Engineer: The nanobody covers the C-terminal strands and nearby loops of the UPF0102 protein F2700_09970, from Actinomycetota. The target reads: MGRANQVRGAYGEGLVAEWYEARGYTVLDRNWRHGRMGEIDLVVEREPGWVVFCEVKTRSTAAFGHPWEAIGPDKLLRMRRLALAWMADHGRSRDRVRIDAAAVLGGAIEVLHGI

The starting nanobody, numbered sequentially along its chain, reads: QVQLVESGGGLVQAGGSLRLSCAVSGRTLRGHPMGWFRQAPGKEREFVATISWLGIFTLYADSVKGRFTISRDTAKNMVFLQMNSLKIEDTALYYCAVLDPEVKYNGISVSDVDYWGQGTQVTVSS

Predicted complex (target, then binder):
């Protein structure tokens, strides 16, 4: 159960990484963990001065409206804190943060920019 | 050339329901979110709801969450807004909109709209 979910998640993250690269983004990091605070699925950049942090959801039966309910105010706050930690760790504290959400449903990908 | 035609507006009593429709013609707008904005008398046009191209993501203004539902039929190039539990303050001219494919969802505004409809009036009476 857990290993199958981890493999499915890694596959979906790879598809989202390719989605960003096709649109001119550079992938900076994947599955970055910061102690007990949590992990960041994907870190990318394109525009100077911006670093983009993407939460990836890979499900076979994504219900419509899920990304906003799955990324509530508390989760979004944690994602911003993780992003700031990544920025500090990588010497990027002067740059701006954008949080994205990506859904992978079968072979289809949809990305919500700036949540 | 893209055209958006709204319908379904009208007069309704507070607590009632209406369903707005928006037909999109001219060309397929692959990758564009669709949405609804509204403008009440004396106020600026404001965001109401949006739905992504595939329909996976939706976003609602706080003032309408739980009462309004956006949906789309991509095959028919249509977008809908089901409005339930209507309040007097929902009275406005409602506009269908096609948004920039790279819109930032944490600050959707009129500047993110690529194409507008003509609007359909919704009037909620007590």
């Amino acid at each position: 159960m857990g290993r199958a979910n981890q493999v499915r998640g890694a596959y979906g993250e790879g598809l989202v990484a390719e989605w960003y690269e096709a649109r001119g983004y550079t992938v900076l990091d994947r599955n970055w963990r910061h102690g007990r605070m949590g992990e960041i699925d994907l870190v990318v950049e394109r525009e100077p001065g911006w670093v983009v942090f993407c939460e990836v959801k890979t499900r076979s039966t994504a219900a419509f409206g899920h990304p906003w309910e799955a990324i509530g105010p508390d989760k979004l706050l944690r994602m911003r804190r993780l992003a700031l930690a990544w920025m500090a760790d990588h010497g990027r504290s002067r740059d701006r943060v954008r949080i994205d959400a990506a859904a992978v449903l079968g072979g289809a990908i949809e990305v919500l920019h700036g949540i | 050339q893209v055209q958006l035609v709204e319908s379904g507006g009208g007069l309704v009593q507070a607590g009632g329901s209406l369903r707005l429709s928006c037909a999109v013609s001219g060309r397929t707008l692959r990758g564009h979110p669709m949405g609804w904005f509204r403008q009440a008398p004396g106020k600026e046009r404001e965001f109401v709801a949006t739905i992504s191209w595939l329909g996976i993501f939706t976003l609602y203004a706080d003032s309408v969450k739980g009462r309004f539902t956006i949906s789309r039929d991509t095959a028919k190039n249509m977008v809908f807004l089901q409005m339930n539990s209507l309040k007097i303050e929902d009275t406005a001219l409602y506009y269908c909109a096609v948004l920039d494919p790279e819109v930032k969802y944490n600050g959707i505004s009129v500047s993110d709209v690529d194409y507008w409809g003509q609007g359909t009036q919704v009037t909620v009476s007590s």

How do they meet?

Analyst: The binder's CDR2 gathers around the target's E110, while its CDR3 follows the target's tail from L112 to I115 and reaches R46. All structures and binding effects here are model predictions, not experimental findings. Each design is compared with the template, the best one so far.

Engineer: Take F57I with E102Q. In CDR2, F57 lies against the target's P67, A101 to A103 and E110 to L112. In CDR3, E102 forms a salt bridge with R46.

Analyst: The pair is expected to reduce affinity sharply. No reliable pose emerges. Losing both a broad ring and a charge may be too much, though their shares are unknown.

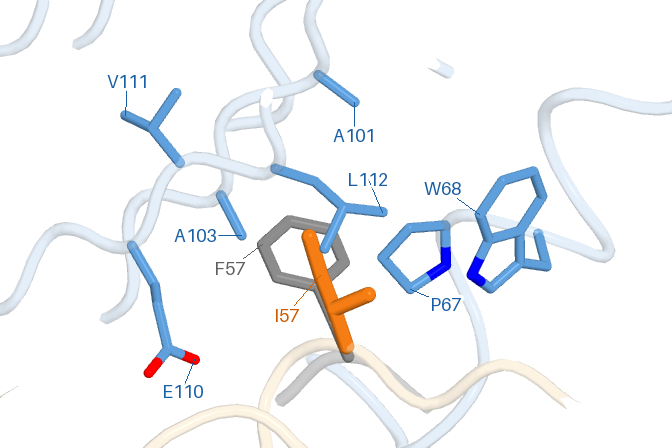
F57I near the target's P67, A103 and L112, overlaid on the earlier pose, with the old side chain gray, the new one orange and target residues blue. Throughout, dashed lines are the polar contacts of just the one model drawn; the text goes by what most predictions agree on, which may be fewer bonds.

Engineer: What about E102A alone, removing the partner of the target's R46?

Analyst: That is expected to reduce affinity. Alanine only grazes the target's H113, and the binder's I56 trades its contacts with E110 for the target's L105. The missing salt bridge is the likely cost.

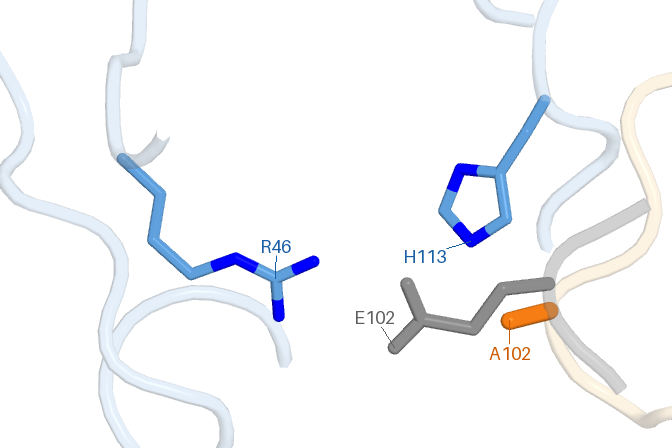
E102A with the target's R46 and H113.

Engineer: Next come I56K and N106S. I56 touches the target's A103 and hydrogen-bonds to E110 through its backbone. N106 pairs backbones with G114 and rests against I115.

Analyst: Together they are expected to reduce affinity greatly. The binder has no dependable placement, so contacts cannot show which swap is responsible.

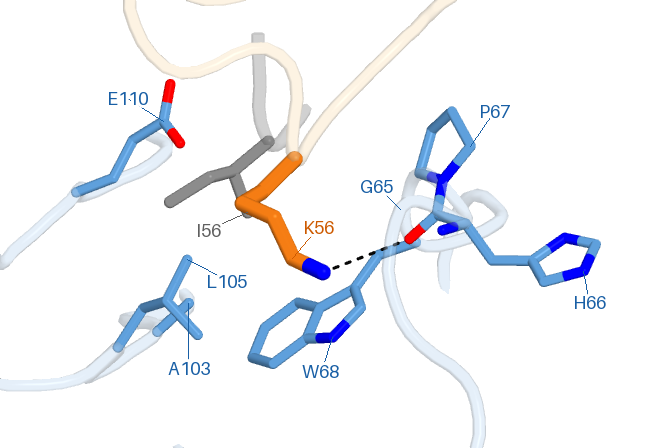
I56K near the target's W68, A103 and E110.

Engineer: And K104L? This CDR3 lysine lies against the target's H113 and R98, close to the arginine's positive charge.

Analyst: It is expected to enhance affinity, and this design becomes the template. Leucine contacts the target's H113 and G114, and the binder's N106 adds a hydrogen bond to the G114 backbone. A neutral side chain probably relieves repulsion while keeping nonpolar contact.

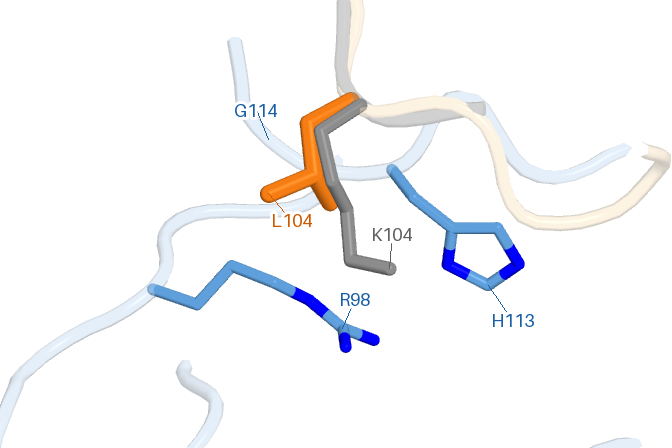
K104L beside the target's R98, H113 and G114.

Engineer: In this template, F57 touches the target's W68, A103, E110 and L112. What does F57V do?

Analyst: The swap is expected to reduce affinity. Valine keeps only L112. It is hydrophobic too, but its short, branched shape seems a poor substitute for a flat ring.

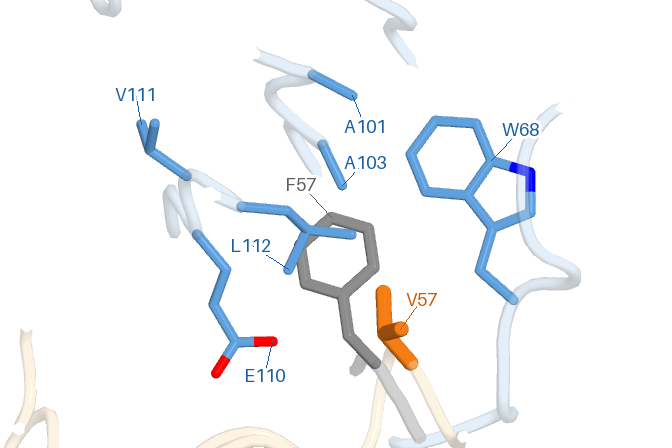
F57V with the target's W68, A103, E110 and L112.

Engineer: Consider E102F with L104V. E102 bridges to the target's R46 but also sits near the negative E47, while L104 touches H113 and G114.

Analyst: This design is expected to reduce affinity by a wide margin. Its pose is unresolved. Giving up the salt bridge may outweigh any relief near E47, but the shorter valine could also matter.

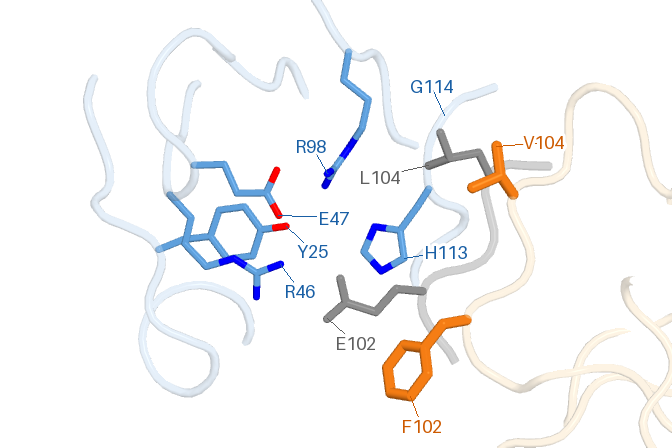
E102F and L104V near the target's R46, E47 and H113.

Engineer: How about F57R, replacing the ring that touches the target's W68, A103, E110 and L112?

Analyst: Arginine is expected to reduce affinity. The binder shifts, R57 meets the target's L112 and I115, and the binder's I56 loses a backbone hydrogen bond with W68. A charged, flexible chain probably suits this largely nonpolar patch less well.

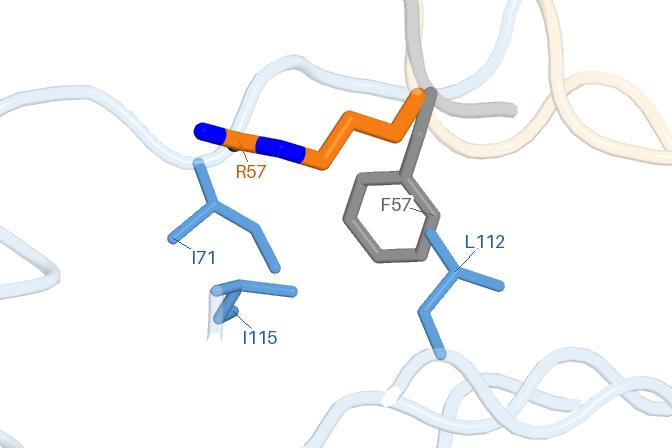
F57R near the target's I71, L112 and I115, with the old binder overlaid on the new pose.

Engineer: Now S52R and L54I, both in CDR2. Each old residue touches the target's E110 and hydrogen-bonds to it, L54 through its backbone.

Analyst: The combination is expected to reduce affinity. I54 keeps the leucine's contacts, while R52 lies against E110 and L112 with neither a hydrogen bond nor a salt bridge. Losing serine's bond may matter, though neither swap is isolated.

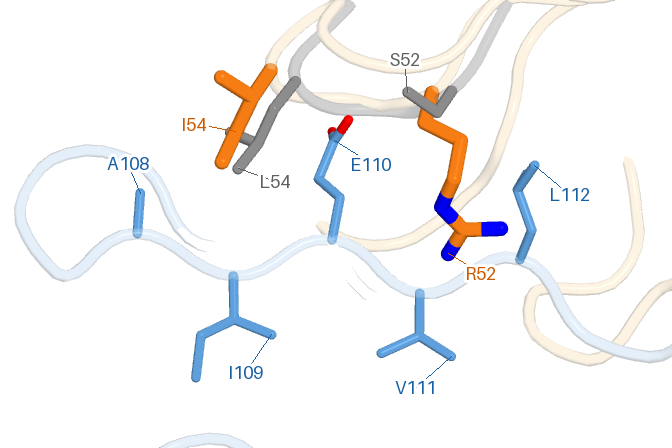
S52R and L54I around the target's E110 and L112.

Engineer: Take H32N with I56G. H32, in CDR1, has no lasting target contact. I56 touches the target's A103, L105 and E110, and its backbone hydrogen-bonds to W68 and E110.

Analyst: These are expected to enhance affinity, so both join K104L in the template. N32 still makes no stable contact, G56 merely brushes the target's H66, P67 and W68, and the binder's F57 leaves A103 and E110. The contacts do not explain the gain. Glycine might let the loop relax, but either swap could be responsible.

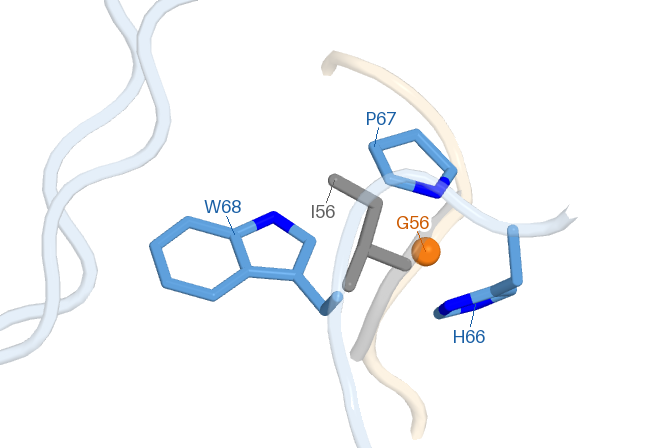
I56G near the target's H66, P67 and W68, with the old binder overlaid on the new pose.

Engineer: F57 now touches only the target's L112. What does F57R do in this setting?

Analyst: Here it is expected to reduce affinity steeply. Arginine also touches L112, so the partner alone explains little. Presumably the ring covers that leucine better, without bringing a charge.

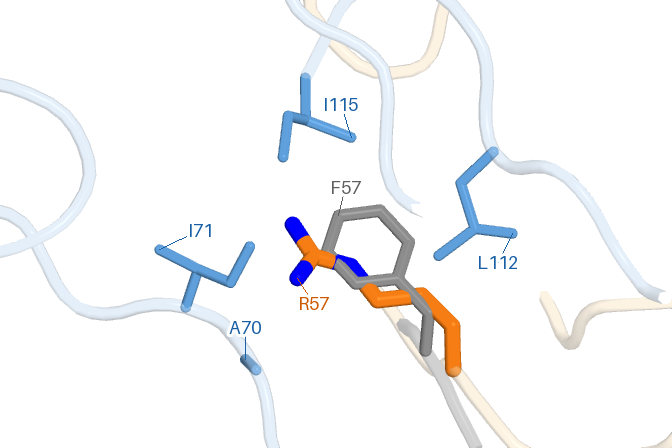
F57R with the target's I71, L112 and I115.

Engineer: And G56W with L104H? G56 skims the target's H66 to W68, and L104 rests on H113.

Analyst: Affinity is expected to stay about the same, and the template stands. W56 reaches the target's A103, L105, A108 and E110, with a backbone hydrogen bond to E110. H104 touches R98 and G114. The swaps may each be neutral or may cancel, but added contact brings no net predicted gain.

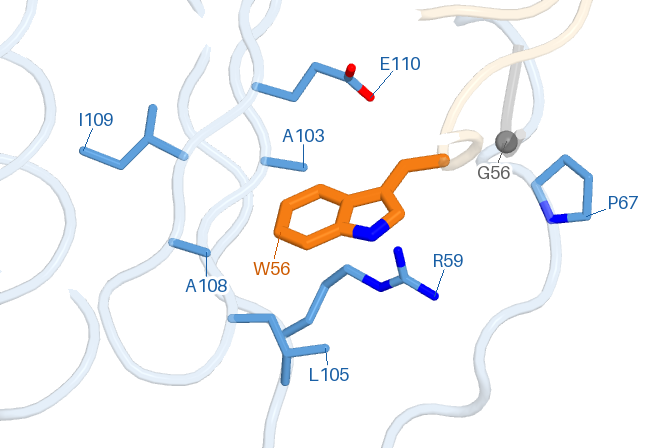
G56W near the target's A103, L105, A108 and E110.

Engineer: Next are S52Q and G56H. S52 hydrogen-bonds to the target's E110, and G56 has only that light touch on H66 to W68.

Analyst: They are expected to reduce affinity substantially. No trustworthy pose is found. Glutamine may be too long to reproduce serine's bond, although the histidine could contribute.

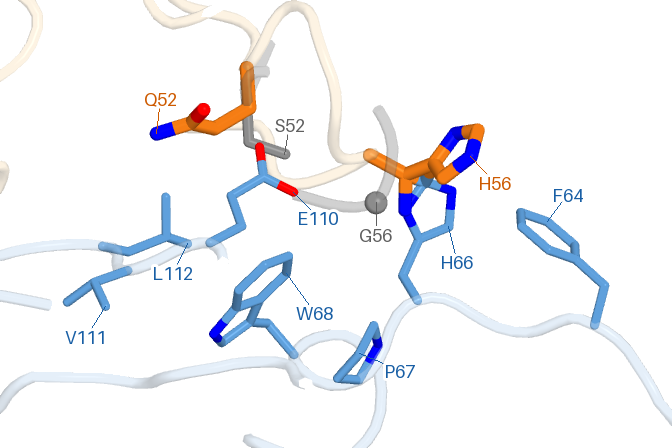
S52Q and G56H near the target's H66, W68 and E110.

Engineer: What of F57I with N106Y? F57 rests on the target's L112. N106 lies against G114 and hydrogen-bonds to it through both backbone and side chain.

Analyst: This pairing is expected to reduce affinity markedly. The pose moves, with I57 touching the target's A101 to A103, V111 and L112, and S52 settling against E110. Y106 keeps only the backbone bond and contact with G114, and the binder's E102 loses its bridge to R46. The polar losses plausibly outweigh the added packing.

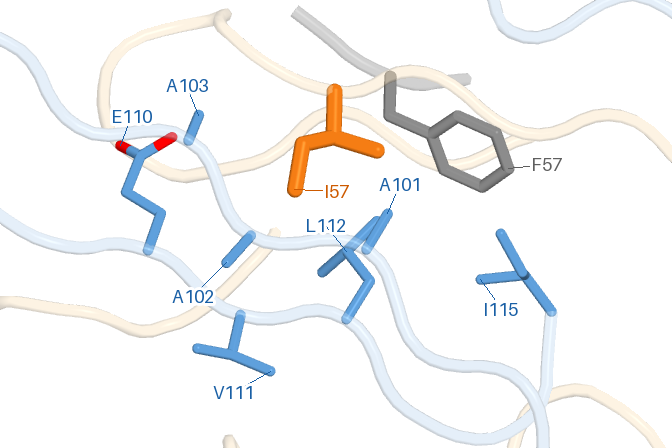
F57I with the target's A101 to A103, V111 and L112.

Engineer: Then Y105F. This CDR3 tyrosine lies on the target's L112 and pairs backbones with H113 and G114.

Analyst: Removing its hydroxyl is expected to reduce affinity heavily. Phenylalanine keeps all those contacts, so they offer no explanation. The hydroxyl might support the loop's shape, but that is a guess.

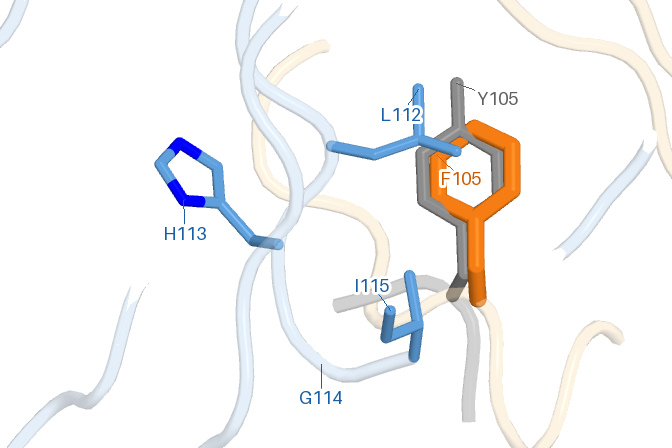
Y105F beside the target's L112, H113 and G114.

Engineer: How do L54K and P101T fare? L54 touches the target's E110 and bonds to it through the backbone, while P101 in CDR3 just grazes H113.

Analyst: The two are expected to reduce affinity severely. The pose is too uncertain to read. Lysine adds a charge and losing proline may loosen CDR3, but their effects cannot be separated.

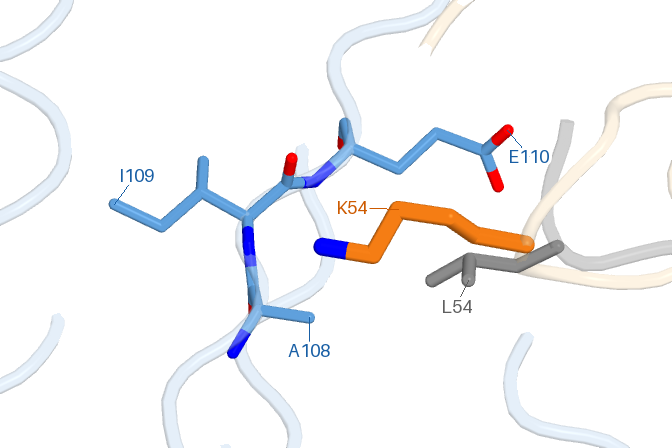
L54K near the target's A108, I109 and E110, overlaid on the earlier pose.

Engineer: And L54Y with L104Y, replacing the leucines on the target's E110 and H113?

Analyst: That is expected to reduce affinity considerably. Y54 keeps its E110 contacts and adds the target's A108, while Y104 touches H113 and hydrogen-bonds to R98. However, the binder's E102 loses its salt bridge with R46, perhaps because the larger rings disturb the fit.

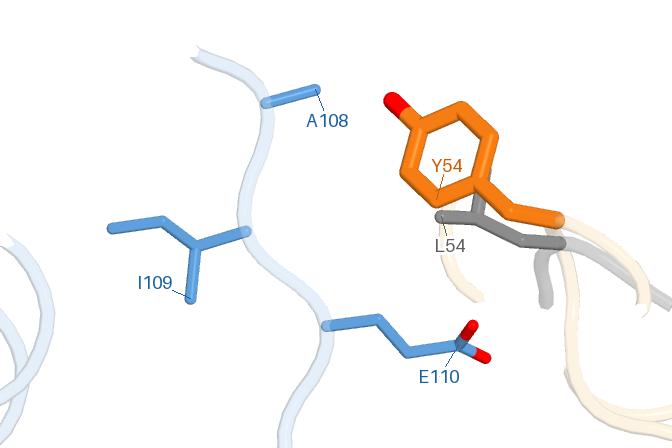
L54Y with the target's A108, I109 and E110.

Engineer: Which design is best overall?

Analyst: The one carrying H32N, I56G and K104L. It is expected to enhance affinity greatly over the start, with moderate confidence in the modelled interface. Its sequence is: QVQLVESGGGLVQAGGSLRLSCAVSGRTLRGNPMGWFRQAPGKEREFVATISWLGGFTLYADSVKGRFTISRDTAKNMVFLQMNSLKIEDTALYYCAVLDPEVLYNGISVSDVDYWGQGTQVTVSS

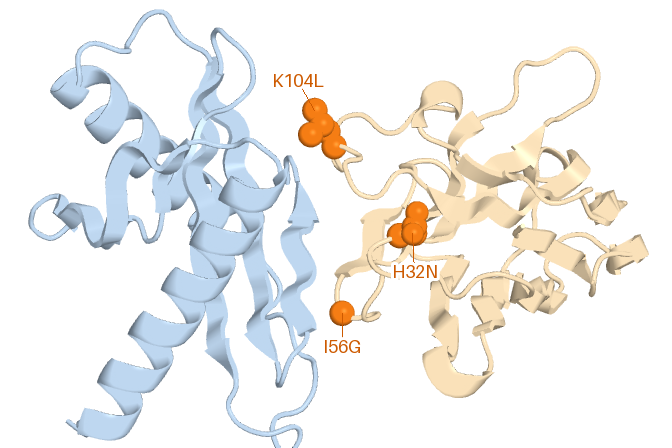
The final complex, with the target pale blue, the binder pale orange and the changed side chains as orange spheres.

Engineer: So what does this target want from a binder?

Analyst: The predictions favor two anchors. In CDR2, a small serine at 52 and the backbones of W53 and L54 hydrogen-bond to the target's E110, with phenylalanine at 57 covering L112. In CDR3, Y105 and N106 pair backbones with the target's tail, asparagine adds a side-chain bond to G114, and glutamate at 102 meets R46. Position 104 does better with neutral leucine than with lysine near the target's R98. Glycine at 56 and asparagine at 32 are favored as a pair.

The predictions argue against valine or arginine at 57, removing the charge at 102 and dropping the hydroxyl at 105. Longer side chains at 52 also look risky, though they appear only in paired swaps. Extra contacts do not appear to repay the loss of the salt bridge to R46.